User: The target is the addiction module antidote protein of the HigA family, from bacteria.

Target sequence: MNDRLDNIHPGEILQEEFLLPMGISAYKLSKDLHIPQTRISQIVKGNRRITADTALRLSAYFGTSPQFWLGLQDDYDLEEQEFILEDELKTIHKEQRSF

Starting minibinder: HKSAAERTFEKMMRRYDVYGLLDEVEDEELVEELREIIEALEDPDISPEEYLKTFIQFVDVLNMVMKAYEKQLAARQ

Co-folded model of the target and the binder:
């Protein structure tokens, strides 16, 4: 329950910490980044991941590093998959090599 | 109550066991930089604008710390 409620998609960071305080609409961002508005809307809703392409455009626009956005995305992806794969991962055994 | 940045900071601190990580990393200047950033984010008087700027630094410097640690481990035979 808690971990699922706590997972924060990088689109939430984009919306709450950047777009809303700066008064930047999804439409304006899409025009300024040269990408479709639907991509922005999907990212903000948590329905689309931030790829390297989008991370580079966001970084050029906001002055962050691309690694900032990609790091947030990786964190989100790992938490989602750990929740889904919890029981399956217990069945995978570490490779043991005797040297 | 808590902003997305605050919730993400707290989650990353847990996910990466950041205090444990800082005890293992040999790059003392980088470790001290991350410690200072964490102290700033934990300051209850920090402004929302300063919080965002410091949070961006947190994510970037944490990535650098993790990369430095991986290089440190790879340098061992």
């Amino acid at each position: 329950m808690n971990d699922r409620l706590d997972n924060i998609h990088p689109g939430e960071i984009l919306q709450e910490e950047f777009l809303l305080p700066m008064g930047i609409s999804a439409y304006k961002l899409s025009k300024d980044l040269h990408i479709p508005q639907t991509r922005i809307s999907q990212i903000v809703k948590g329905n689309r991941r931030i790829t390297a392409d989008t991370a580079l455009r966001l970084s050029a626009y906001f002055g962050t590093s691309p690694q900032f956005w990609l790091g947030l995305q990786d964190d989100y992806d790992l938490e989602e998959q750990e929740f889904i794969l919890e029981d399956e991962l217990k069945t995978i055994h570490k490779e043991q090599r005797s040297f | 109550h808590k902003s997305a940045a605050e919730r993400t900071f707290e989650k990353m601190m847990r996910r990466y066991d950041v205090y444990g990580l800082l005890d293992e990393v040999e790059d003392e200047e980088l470790v001290e930089e991350l410690r200072e950033i964490i102290e700033a984010l934990e300051d209850p008087d920090i402004s929302p604008e300063e919080y965002l700027k410091t949070f961006i630094q947190f994510v970037d410097v944490l990535n650098m710390v993790m990369k430095a640690y991986e290089k440190q481990l790879a340098a061992r035979q």

Advisor: All structures and binding effects here are computed predictions, not laboratory measurements.

User: How does leucine in place of the binder's Met12 affect the bound state?

Advisor: It is predicted to be stabilised, so leucine stays. Both side chains rest against target Asp75, but new contacts appear elsewhere, including binder Val59 with target Leu72. Leucine may help the helices settle.

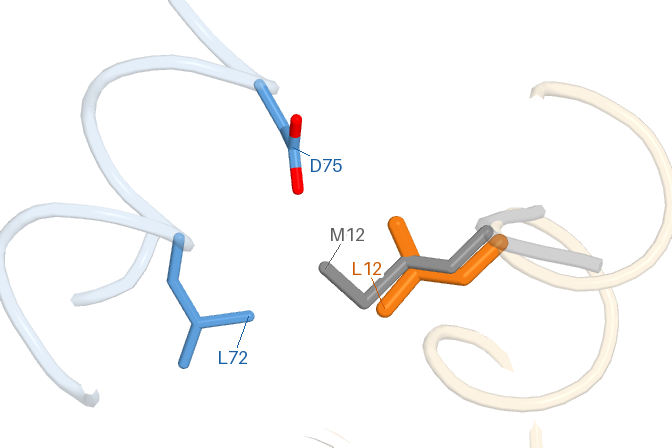
Leucine in place of Met12 near target Leu72 and Asp75, with the old side chain gray, the new orange and target residues blue. Each close-up shows one of several predicted models, with close polar atoms joined by dashes; a bond that most other predictions lack is treated as absent in the text.

User: Could glycine in place of Ala5, with leucine in place of Tyr16, weaken the interaction?

Advisor: Yes, weaker binding is predicted, so both are dropped. Glycine keeps the backbone hydrogen bond to target Glu17 but loses alanine's packing, while leucine cannot replace tyrosine's hydrogen bond to target Asp75. Either loss could matter.

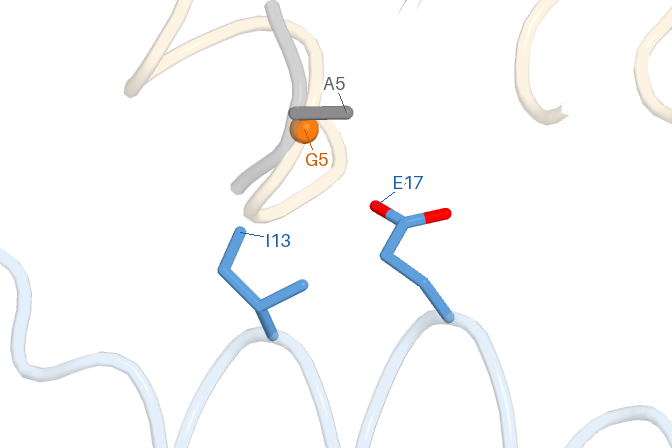
Glycine in place of Ala5, near target Ile13 and Glu17.

User: Would valine in place of Ile56 make binding worse or better?

Advisor: Neither, by prediction, so isoleucine remains. The shorter valine still meets target Thr64 and Phe68, and losing Phe18 appears tolerable.

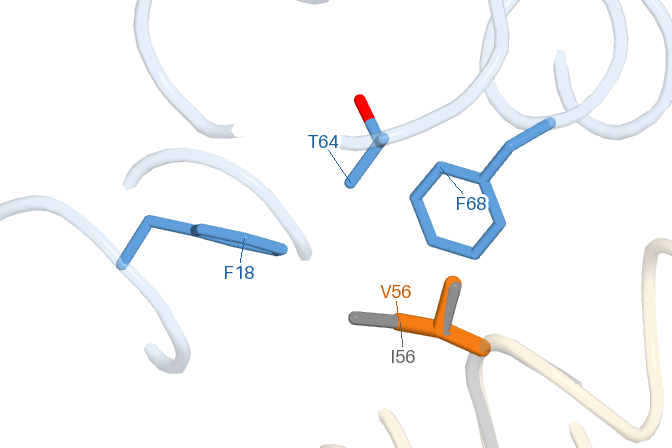
Valine in place of Ile56, with target Phe18, Thr64 and Phe68.

User: Does the variant with asparagine in place of Lys11 and histidine in place of Arg15 hold on more tightly?

Advisor: Seemingly not; its modelled grip stays similar, and neither is kept. Salt bridges to target Glu79 and Glu82 disappear, perhaps offset by asparagine lying against target Leu5 and histidine against Glu79.

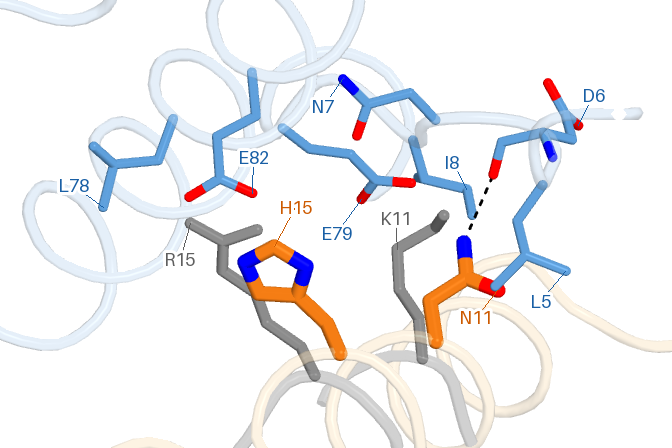
Asparagine and histidine in place of Lys11 and Arg15, near target Leu5, Asp6, Glu79 and Glu82.

User: What does phenylalanine in place of Arg7 do to the bound state?

Advisor: It is predicted to be greatly destabilised, so arginine stays. Salt bridges to target Glu12 and Glu16 vanish, the ring finds no lasting partner, and the binder shifts. This acidic patch probably favours a positive charge.

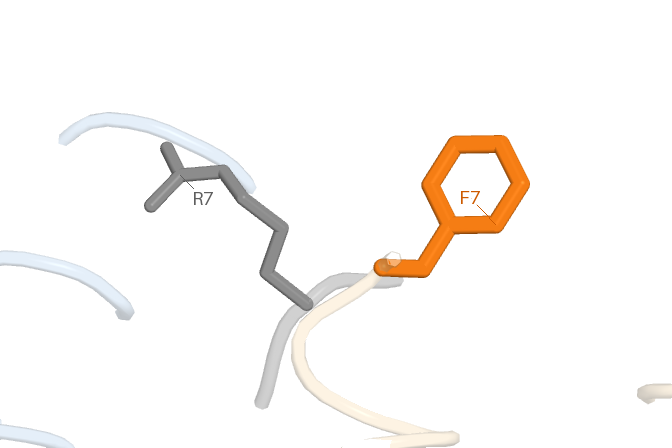
Phenylalanine in place of Arg7, with the old binder laid onto the new pose.

User: Could valine in place of Ala4, with histidine in place of Tyr16, weaken the interaction?

Advisor: Unlikely; it is predicted to strengthen, making this the best design so far. Valine brings more nonpolar bulk to alanine's contacts with target Glu12, Ile13 and Glu16, and histidine preserves the hydrogen bond to target Asp75. Binder Thr8 also reaches target Ile13. Neither mutation can be credited alone.

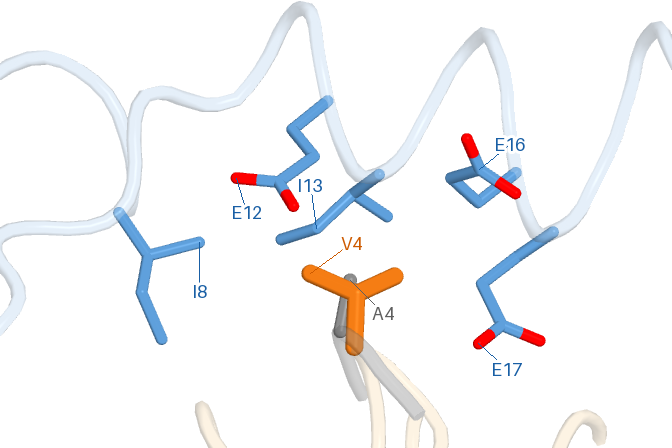
Valine in place of Ala4, near target Glu12, Ile13, Glu16 and Glu17.

User: Would lysines in place of Arg14 and Asp17 make binding worse or better?

Advisor: Neither, the predictions suggest, so the pair is set aside. These binder positions make no lasting contact with the target before or after.

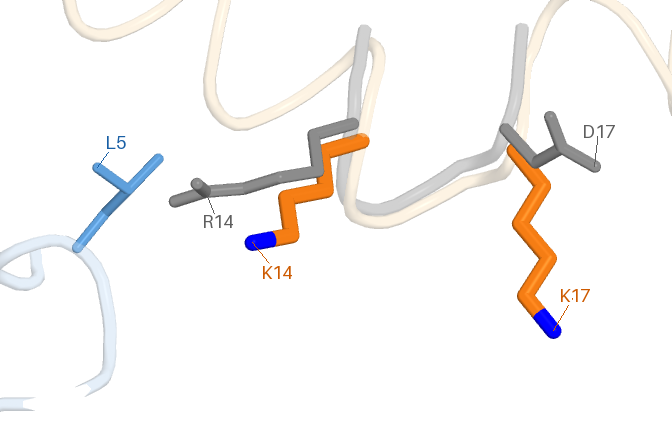
Lysines in place of Arg14 and Asp17, with target Leu5.

User: Does leucine in place of Phe55 give a tighter hold?

Advisor: Seemingly not; the computed grip loosens, and phenylalanine stays. Its ring lies against target Phe68, which the smaller leucine apparently cannot reach steadily.

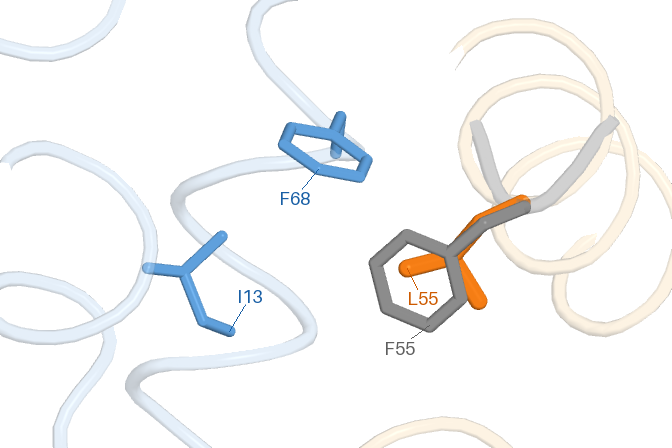
Leucine in place of Phe55, with target Ile13 and Phe68.

User: How would you characterise the impact of lysines in place of Arg14 and Ala40?

Advisor: The modelled bound state is about as stable, and neither is adopted. Old and new side chains alike stay off the target, which probably explains it.

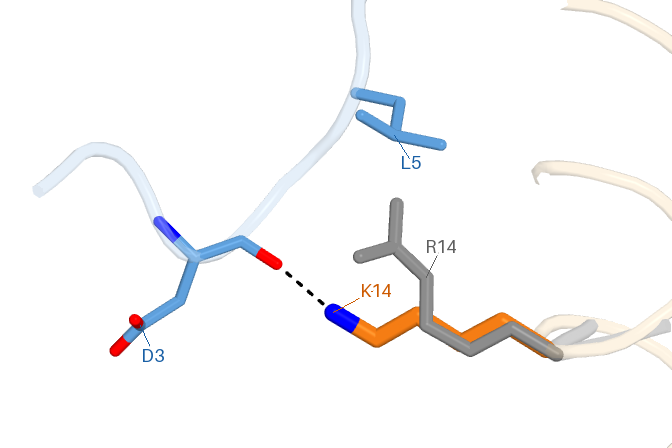
Lysine in place of Arg14, with target Asp3 and Leu5.

User: Could glutamate in place of Arg7, with isoleucine in place of Val59, weaken the interaction?

Advisor: Yes, it is expected to weaken, so both are discarded. Glutamate forfeits the salt bridge to target Glu12 and only grazes Ile8, while isoleucine retains valine's contacts with target Phe68 and Leu72. The charge reversal is the likelier cause, though it is not isolated.

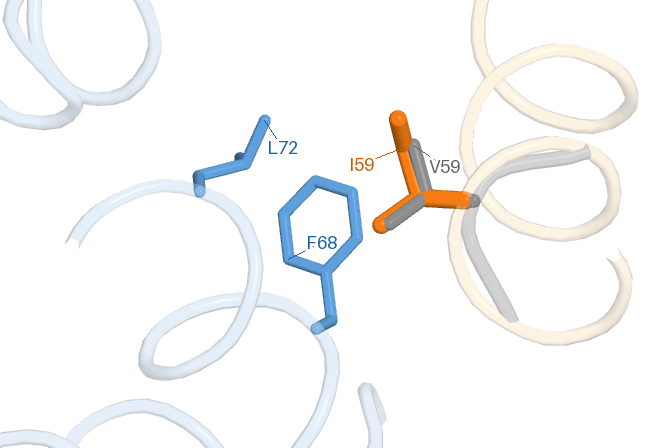
Isoleucine in place of Val59, with target Phe68 and Leu72.

User: Would methionine in place of Ala5 and tyrosine in place of Phe55 make binding worse or better?

Advisor: Far worse, by prediction, and neither is kept. Methionine adds contact with target Ile13, while binder Val4 loses both that contact and its backbone hydrogen bond to target Glu17. Tyrosine still meets target Phe68. Crowding by methionine or burial of tyrosine's hydroxyl could be responsible.

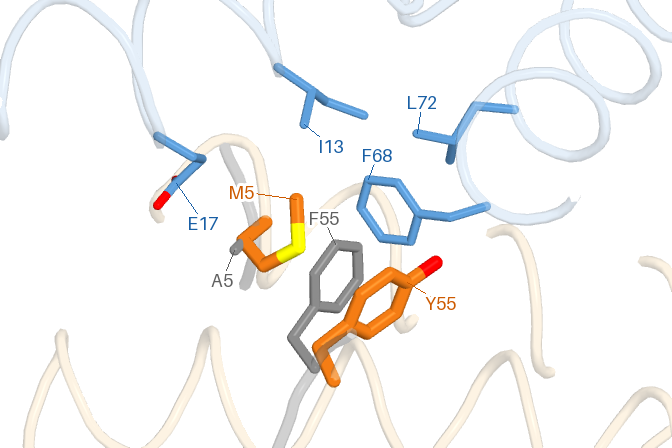
Methionine and tyrosine in place of Ala5 and Phe55, near target Ile13, Glu17 and Phe68.

User: Does the variant with lysine in place of His16 hold on more tightly?

Advisor: Seemingly not; its predicted grip is similar, so histidine remains. The hydrogen bond to target Asp75 becomes a salt bridge, suggesting that either polar pairing serves.

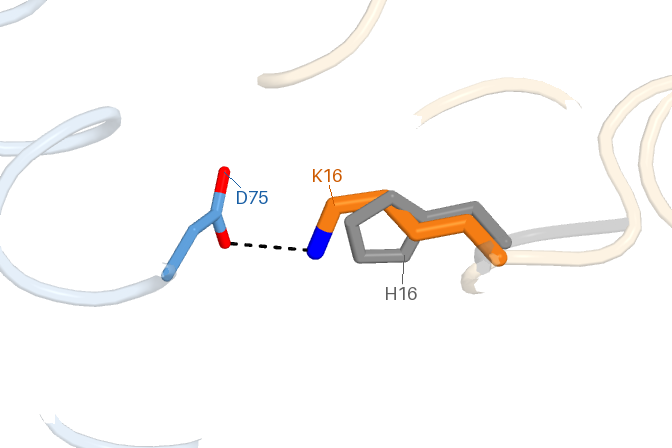
Lysine in place of His16, with target Asp75.

User: How do histidine in place of Val4 and phenylalanine in place of Thr8 affect the bound state?

Advisor: It is computed to be much less stable, so both are dropped. Histidine hydrogen-bonds to target Glu12 but leaves Ile13, and binder Arg7 loses its salt bridge. Phenylalanine extends beyond target Ile13 to Ile8 and Leu72, but together the rings may crowd the site.

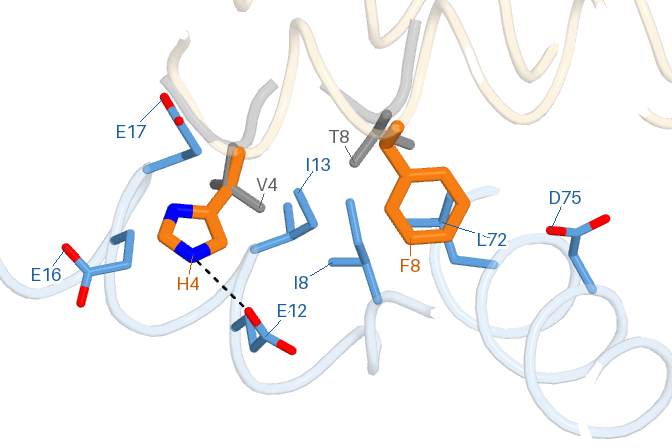
Histidine and phenylalanine in place of Val4 and Thr8, near target Ile8, Glu12, Ile13 and Leu72.

User: Could tryptophan in place of Val4 weaken the interaction?

Advisor: Yes, that is the prediction, and valine stays. Tryptophan touches target Ile8 instead of Ile13, while binder Arg7 and Thr8 lose target Glu12 and Ile13 respectively. The ring seems too large for valine's niche.

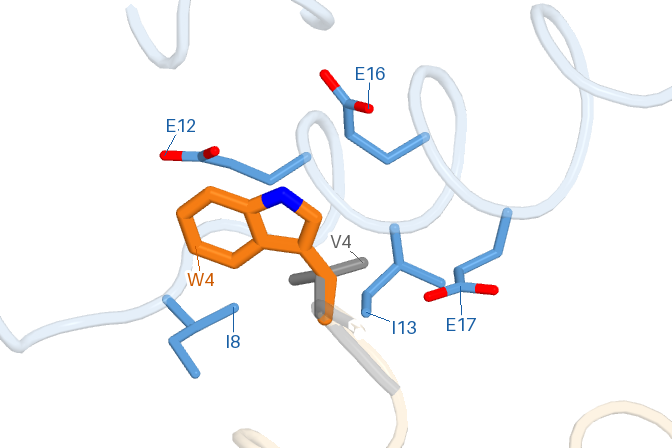
Tryptophan in place of Val4, near target Ile8, Glu12 and Ile13.

User: Would asparagine in place of Val4 be worse or better?

Advisor: Far worse for predicted binding, so it is dropped. Asparagine hydrogen-bonds to target Glu16 but abandons Ile13, and the same contacts of binder Arg7 and Thr8 disappear. Since it is near valine's size, nonpolar character probably matters too.

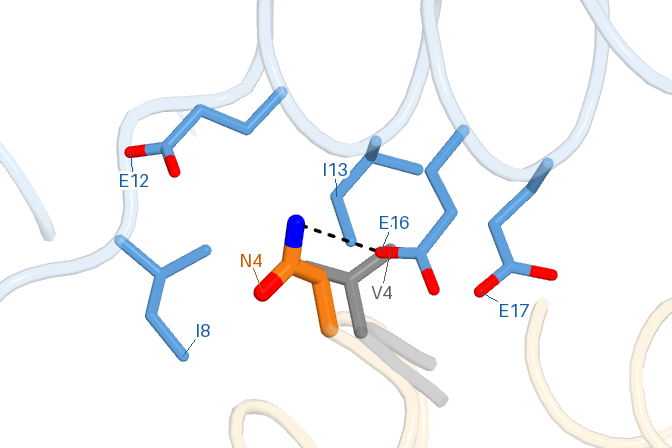
Asparagine in place of Val4, near target Ile8, Ile13 and Glu16.

User: Do lysines in place of Ser3 and Val4 tighten the hold?

Advisor: Seemingly not; the modelled grip loosens sharply, and neither is kept. Binder position 3 only brushes target Glu17 either way. Lys4 loses target Ile13 and forms a salt bridge with Glu12, apparently at the expense of binder Arg7.

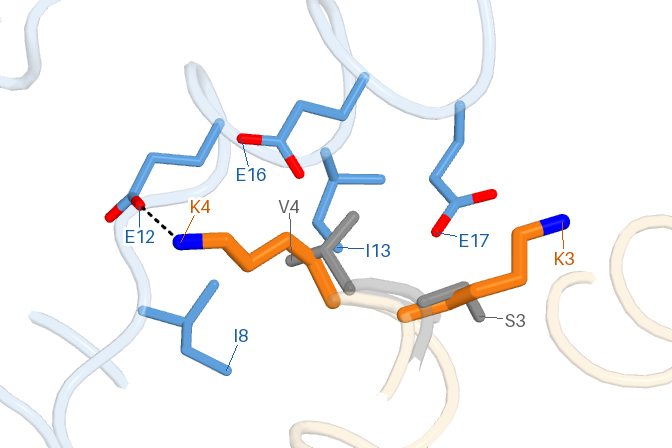
Lysines in place of Ser3 and Val4, near target Glu12, Ile13 and Glu17.

User: What do lysine in place of Asp17 and leucine in place of Asn63 do to the bound state?

Advisor: It is predicted to be stabilised, and both are carried forward. Leucine settles against target Gln67 and Gly71, which asparagine only skims, and binder Lys11 and Arg15 gain salt bridges to target Asp75. Lys17 stays off the target. Leucine's packing is a plausible cause, though the charge change may also help near this acidic surface.

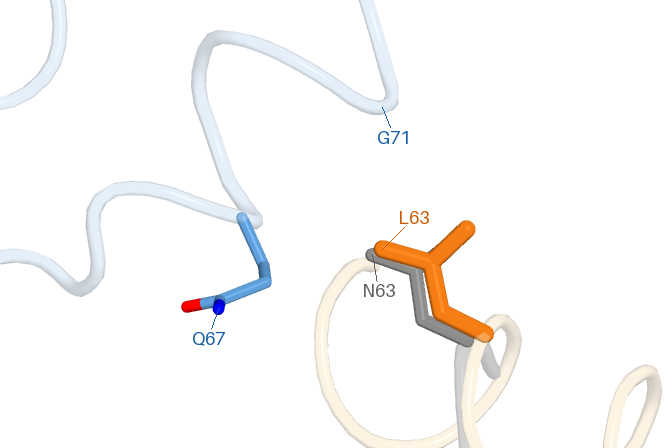
Leucine in place of Asn63, with target Gln67 and Gly71.

User: Which design is best overall?

Advisor: The best design is: HKSVAERTFEKLMRRHKVYGLLDEVEDEELVEELREIIEALEDPDISPEEYLKTFIQFVDVLLMVMKAYEKQLAARQ

It carries Val4, Leu12, His16, Lys17 and Leu63, and is predicted to bind far better than the starting design, with a confidently modelled interface.

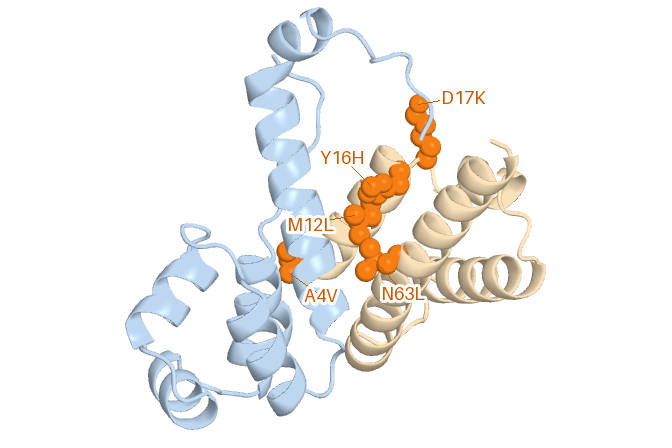
The final complex, with the target pale blue, the binder pale orange and the changed side chains as orange spheres.

User: What does this target want from a binder?

Advisor: The predictions favour nonpolar packing alongside partners for the target's acidic residues. The binder's fourth helix lays Leu52, Phe55, Ile56 and Val59 across target Phe18, Phe68 and Leu72. Binder Leu63 extends that surface, and Asp60 hydrogen-bonds to target Ser65.

On the binder's first helix, they favour compact, nonpolar Val4 against target Ile13, alanine at 5, arginine at 7 for target Glu12, leucine at 12, and a hydrogen-bond donor or positive charge at 16 for target Asp75. Binder Lys11 and Arg15 add salt bridges but appear more replaceable.

They argue against bulky or polar residues at binder position 4, removing the positive charge at 7, and trading the ring at 55 for leucine. New contacts seem to help little when they displace those of Val4 and Arg7.